# Mutating a minibinder against a peptidase M15A domain

The starting design is a 64-residue minibinder directed at a peptidase M15A C-terminal domain-containing protein.

Target sequence: MPHKISQHFHRIEFACNCGCGFDTVDVDTLAILEAARTHFGRPVVVNSGCRCPEYTAKVGGAPNSQHTLGRAADIRVQGVEPDEVYDWLAANFPATSLGRYQTFTHVDTRTHGPARW

Starting binder: NEIKRLFNKLSFKKKKIVSKEFRKFMKAQGVNPEPPPLEHIAEMIMNQPPDAQKFAIKLMKKLL

The two are predicted to dock like this:
Amino acid sequence: MPHKISQHFHRIEFACNCGCGFDTVDVDTLAILEAARTHFGRPVVVNSGCRCPEYTAKVGGAPNSQHTLGRAADIRVQGVEPDEVYDWLAANFPATSLGRYQTFTHVDTRTHGPARW
Amino acid sequence: NEIKRLFNKLSFKKKKIVSKEFRKFMKAQGVNPEPPPLEHIAEMIMNQPPDAQKFAIKLMKKLL
């Protein structure tokens, strides 16, 4: 049975894409994603959640990436433009760090934020 | 798109250089982005202000 860790998310959705099993998503990050799910009323797809140091290096990410701490998620909301997701999160979570992309939104709960790009 | 075309021509090593140097530029502007995996760097650059995009294009042309 998939392990549900919140109303709409299972733990496996946050697991490192390399298959190592790293899936310990931060509770604050999860709460933000749940709020987005409730607000938009559409499935939230986690393209990348936790990412171990080895896989981060392989894909050219930063060694101190928030994904290596389980604090970041790259998400889409089905049927909602990434800019709309970004703008809503920026307005409703002023302390959350956000990255703007054409195909997804980066969300992280870094302790020395917010960073907005 | 010019940014995607230039970036895709770079080796993995040169892509990493672009990622590192672009982040330095952004930090100097008061922005502290999380560098994404290399497959998303061009997309990140494309969503930045014109001065940042111009910096990235100039950098990539030097590396080619």

The binder engages through a loop, V31 to P37, and its third helix. The loop lies against target W117, R110, S65 and their neighbors, while the helix mainly covers target R100 to F104. All structures and binding outcomes here are computed, not measured.

Each candidate is compared with the template, the best design so far. Mutations are always in the binder.

## E34H

Loop residue E34 hydrogen-bonds to target S65 and the Q66 backbone, and rests on W117 near the like-charged D108. The predicted effect of E34H is a large reduction in binding. No reliable pose emerges, possibly because an imidazole cannot reproduce the carboxylate's hydrogen bonds.

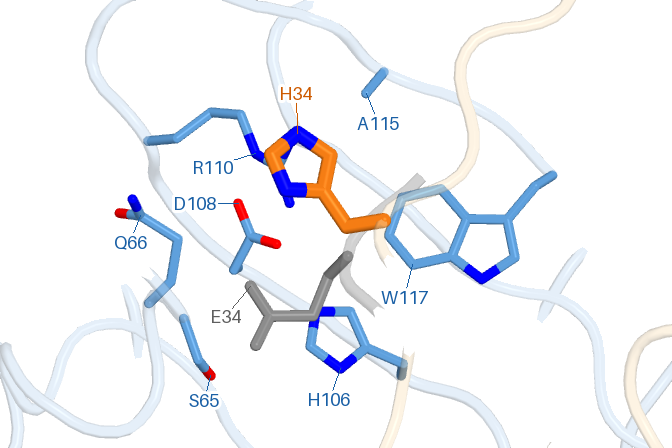
E34H near target S65, Q66, D108 and W117, with the old side chain gray, the new one orange and target residues blue. The close-ups each come from a single predicted structure, whose polar contacts are dashed; a bond that most other predictions lack is treated as absent in the text.

## E43Q

On helix 3, E43 touches target Y101 to T103, hydrogen-bonding to the T103 side chain and the Q102 and T103 backbone. The E43Q variant is predicted to bind more strongly, and becomes the template. Q43 stays against Y101 and Q102 without those bonds, while binder N47 gains one to the R100 backbone. The contacts do not clearly explain the gain, though a neutral amide may be easier to bury.

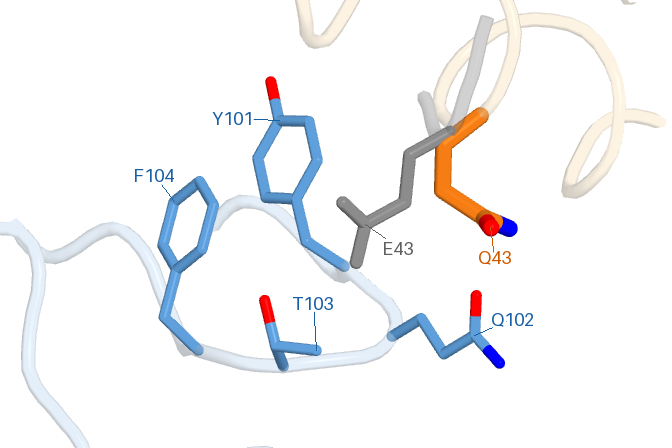
E43Q beside target Y101 to F104.

## H40Q

H40, also on helix 3, lies against target Y101 and F104. If H40Q is introduced, binding is expected to weaken sharply. The binder finds no dependable pose, suggesting that this aromatic pair favors a ring over a flexible amide.

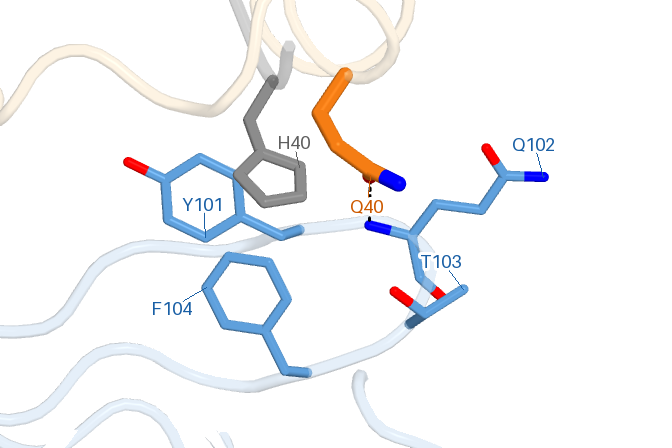
H40Q with target Y101 and F104.

## Q43Y

The template's Q43 contacts target Y101 and Q102. Q43Y greatly destabilizes the modelled complex. Tyrosine touches the same residues, but binder N47 loses its bond to R100 and P37 leaves R51, despite new contacts with N64 and H106 elsewhere. The bulky ring may shift the binder.

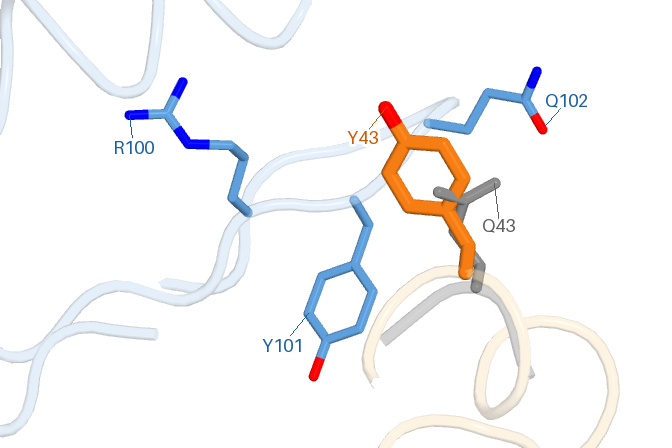
Q43Y next to target R100, Y101 and Q102.

## E34I

E34I places a branched hydrocarbon where glutamate bonds to target S65 and Q66. The variant is predicted to lose much of its affinity. No convincing pose remains, plausibly because isoleucine's side chain cannot hydrogen-bond.

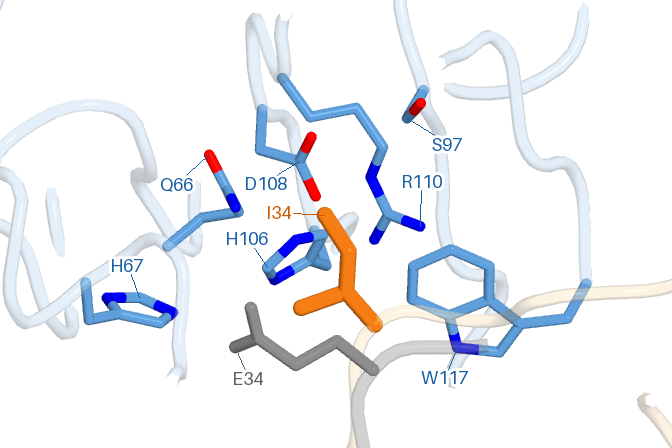
E34I, laid onto the earlier design's pose, near target Q66, D108, R110 and W117.

## P37E

P37 ends the binder loop, against target R51 and V59. The prediction for P37E is much weaker binding. The binder adopts another pose, with E37 touching A62 and N64 and forming a salt bridge to R110. The original site may need a nonpolar side chain.

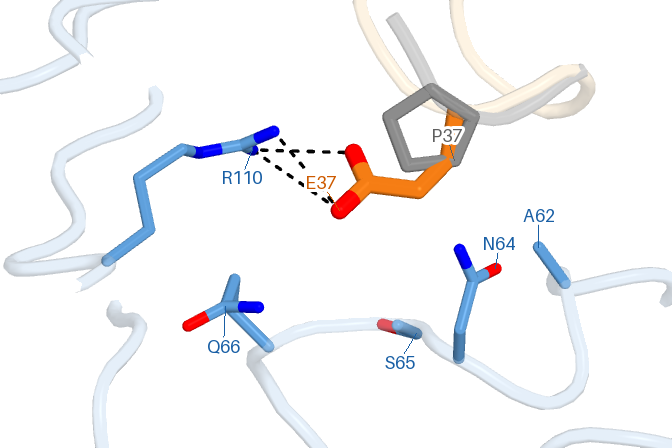
P37E near target A62, N64 and R110, with the old binder laid onto the new pose.

## E34T+Q43E

E34T+Q43E alters both the loop residue bonded to target S65 and Q66 and the helix residue on Y101 and Q102. This candidate is expected to bind far less strongly, and yields no trustworthy pose. Threonine may be a poor substitute for a carboxylate, but the mutations' effects cannot be separated.

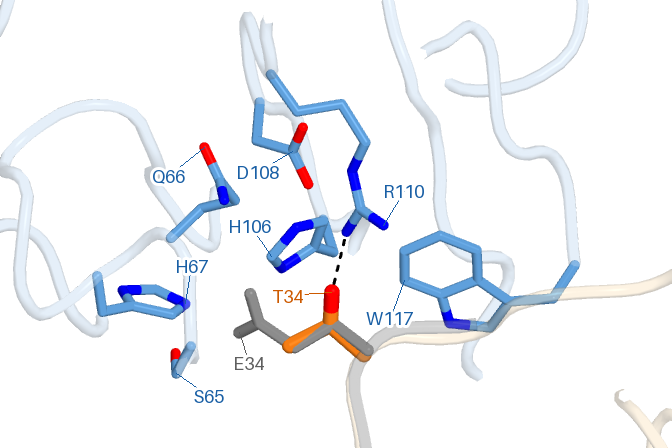
E34T near target S65, Q66, H106 and W117.

## P33R

Loop residue P33 rests on target W117. With P33R, binding is expected to weaken. The pose changes and arginine only grazes R116, so proline's rigid ring may help seat the loop on the tryptophan.

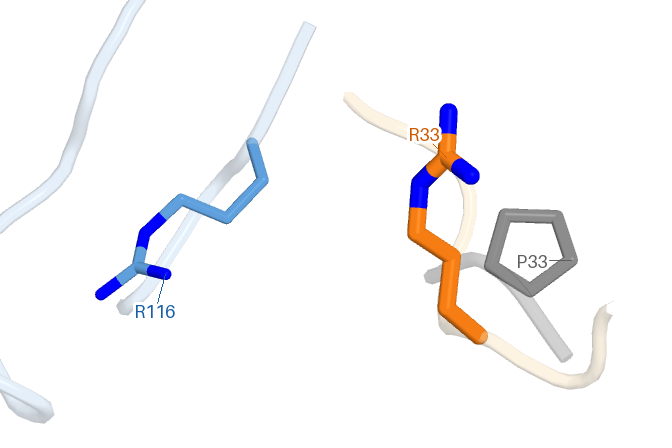
P33R beside target R116, with the old binder laid onto the new pose.

## N47S

N47, on helix 3, hydrogen-bonds to the target R100 backbone. N47S greatly stabilizes the predicted complex and joins E43Q in the template. Serine lies against R100 and Y101 and bonds to both the backbone and side chain of Q102. Binder Q43 gains a bond to the T103 backbone, E34 a salt bridge to R110, and V31 a contact with W117. The smaller side chain likely lets the helix settle closer.

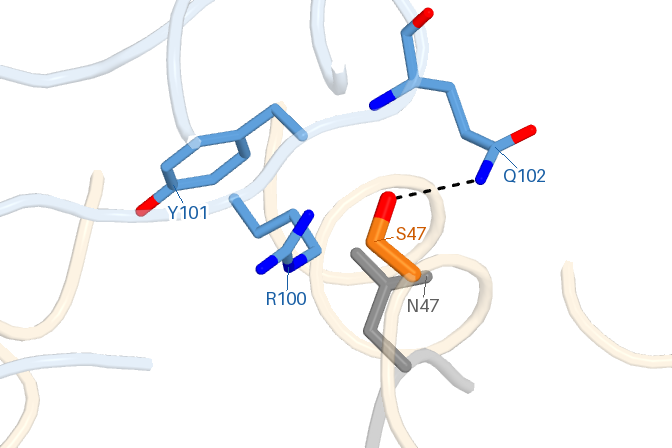
N47S against target R100, Y101 and Q102.

## E34D+P37I

In the template, E34 bonds to target S65 and Q66 and pairs with R110, while P37 touches R51 and V59. The E34D+P37I variant gains predicted affinity, and both mutations are carried forward. D34 keeps the hydrogen bonds and packs against Q66 and H106, but gives up the salt bridge. I37 retains proline's partners, and binder P35 reaches S65. A snugger loop may be responsible, though neither mutation can be credited alone.

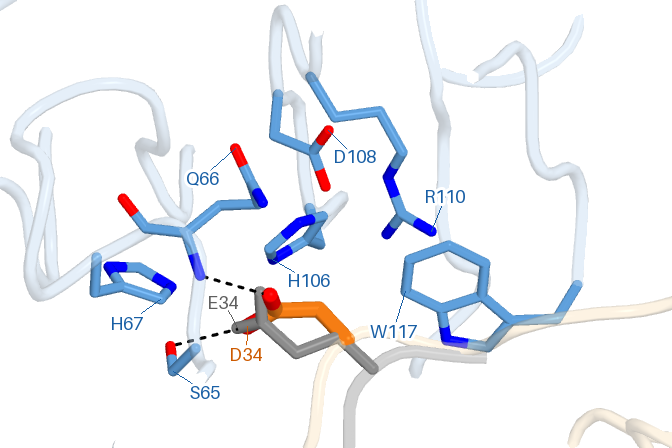
E34D among target S65, Q66, H106, R110 and W117.

## D34E+Q48R

D34 is bonded to target S65 and Q66, and Q48, just past helix 3, touches W117. D34E+Q48R is predicted to reduce binding greatly. The hydrogen bonds and W117 contacts persist, but E34 packs less against Q66 and binder P35 leaves S65. Either the longer acid or the added positive charge could be the cause.

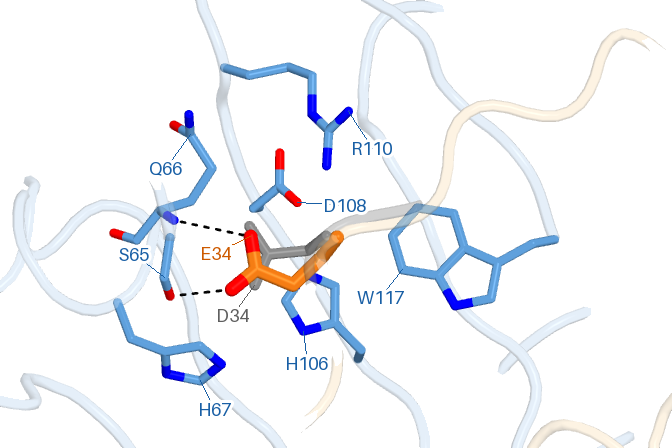
D34E among target S65, Q66, H106 and W117.

## M46T

M46, on helix 3, touches target Q102. The M46T variant is predicted to bind about as strongly, and is not adopted. Threonine keeps that contact, suggesting that methionine's length is unnecessary, although binder S47 loses its bond to the Q102 side chain and Q43 leaves F104.

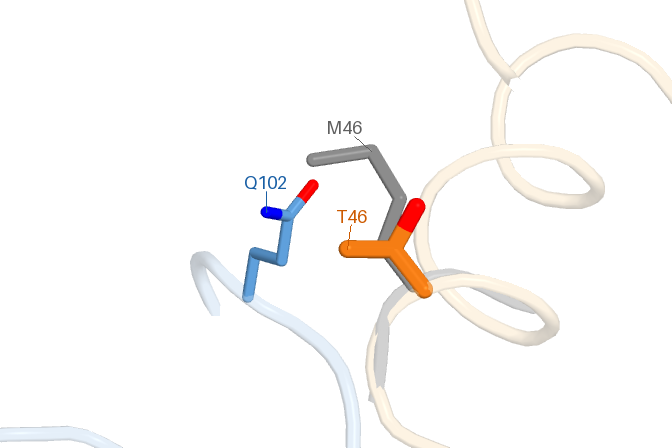
M46T beside target Q102.

## L38I

L38 begins helix 3, touching target G60 and forming a backbone-to-backbone hydrogen bond with V59. If L38I is introduced, predicted binding stays about the same, so the template keeps leucine. Both interactions survive, as expected for a similar side chain and a main-chain bond, though binder P36 slips off Y101.

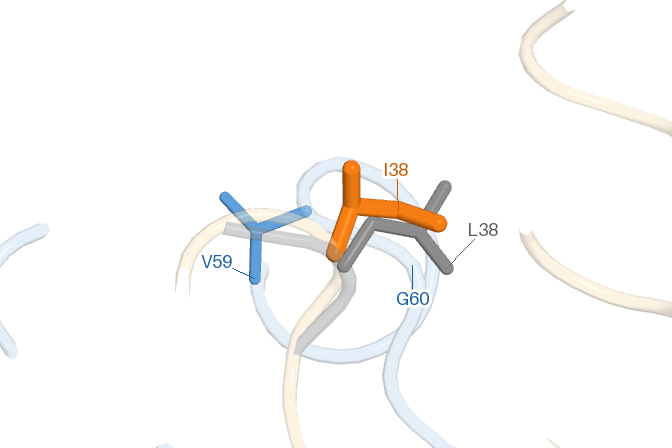
L38I with target V59 and G60.

## P36M

Loop residue P36 sits on target Y101. P36M strongly destabilizes the computed complex. Methionine still touches Y101, and binder Q43 loses F104. These small changes hardly explain the drop, which may instead reflect lost loop rigidity.

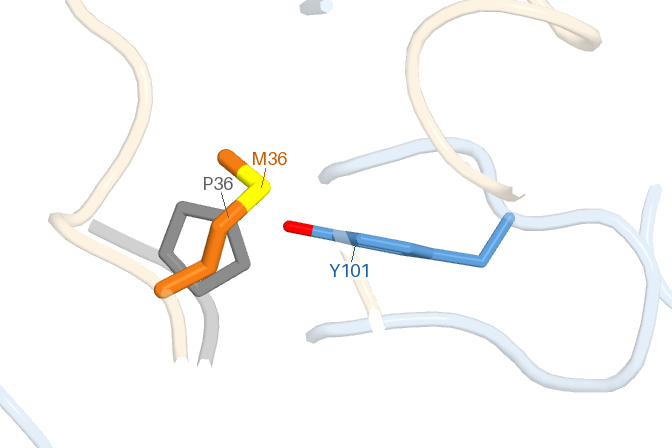
P36M against target Y101.

## N32M

N32, in the loop, hydrogen-bonds to target R110 through its backbone. The N32M variant is expected to roughly keep the template's affinity, and is not retained. The bond persists, presumably because it does not involve the binder side chain.

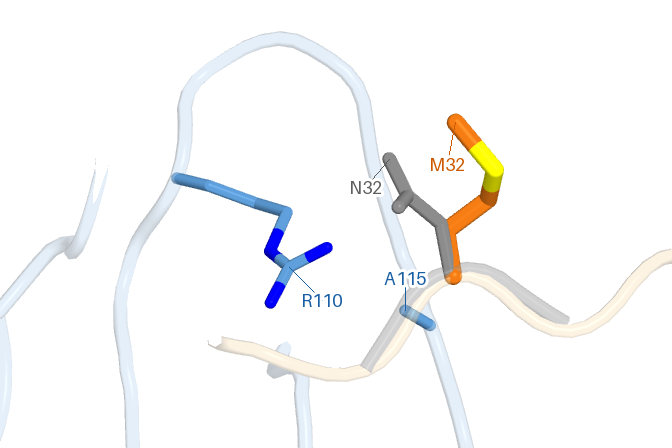
N32M near target R110 and A115.

## I41L+Q43E

On helix 3, I41 has no stable target contact, whereas Q43 now spans Y101 to F104 and bonds to Q102 and T103. The prediction for I41L+Q43E is reduced binding. L41 stays off the target and E43 keeps glutamine's contacts, while binder P35 leaves S65. A cost for burying charge would fit the earlier E43Q result, but I41L may contribute.

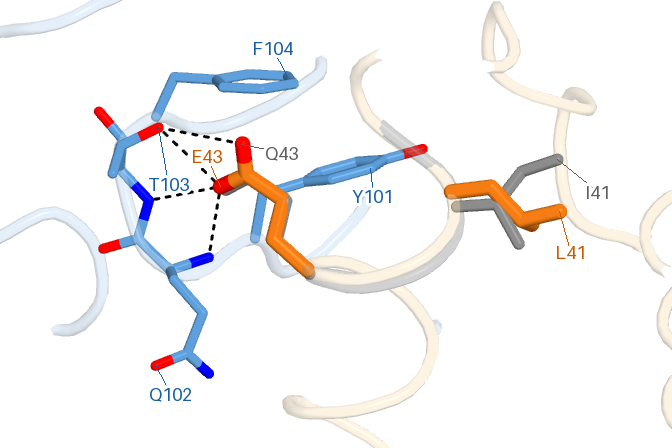
Q43E and I41L, shown with target Y101 to F104.

## D34P

D34 bonds to target S65 and Q66 and also touches H106 and W117. The D34P variant is predicted to bind far less strongly. Proline retains only W117, and the neighboring N32 and P35 lose R110 and S65. Removing the carboxylate while constraining the backbone likely unseats the loop.

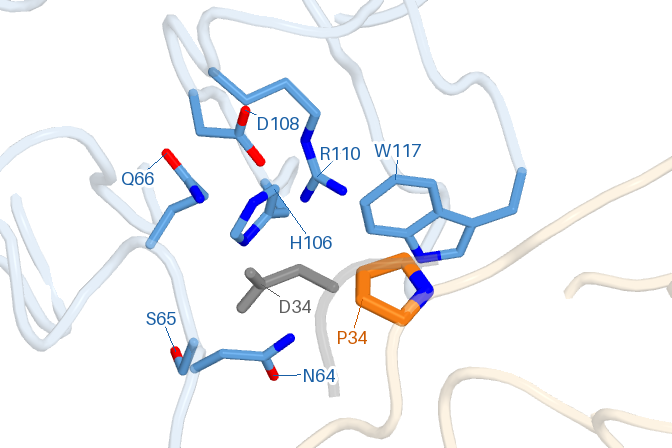
D34P near target S65, Q66, H106 and W117.

## What the target wants from a binder

The best design carries E34D+P37I+E43Q+N47S. It is predicted to bind far better than the start, with a confidently modelled interface.

Final binder: NEIKRLFNKLSFKKKKIVSKEFRKFMKAQGVNPDPPILEHIAQMIMSQPPDAQKFAIKLMKKLL

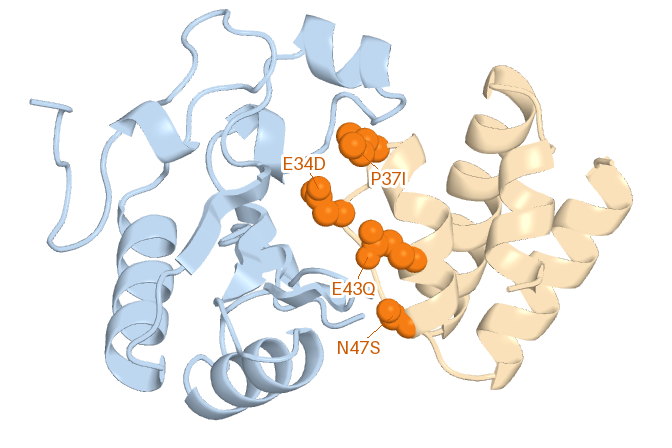
The final complex, with the target pale blue, the binder pale orange and side chains that differ from the start as orange spheres.

In the binder loop, the predictions favor a carboxylate at 34, bonded to target S65 and Q66 despite the nearby D108. The best design pairs aspartate there with a nonpolar isoleucine at 37, against R51 and V59. Prolines are favored at 33 and 36, on target W117 and Y101.

On helix 3, they favor histidine at 40 against target Y101 and F104, neutral glutamine at 43 along Y101 to F104, and a small serine at 47 bonded to Q102. Positions 32, 38 and 46 tolerate the substitutions tried, the first two bonding through their backbone.

The predictions argue against losing the acid at 34, removing the prolines at 33 or 36, placing an acid at 37 or glutamine at 40, and adding bulk or negative charge at 43.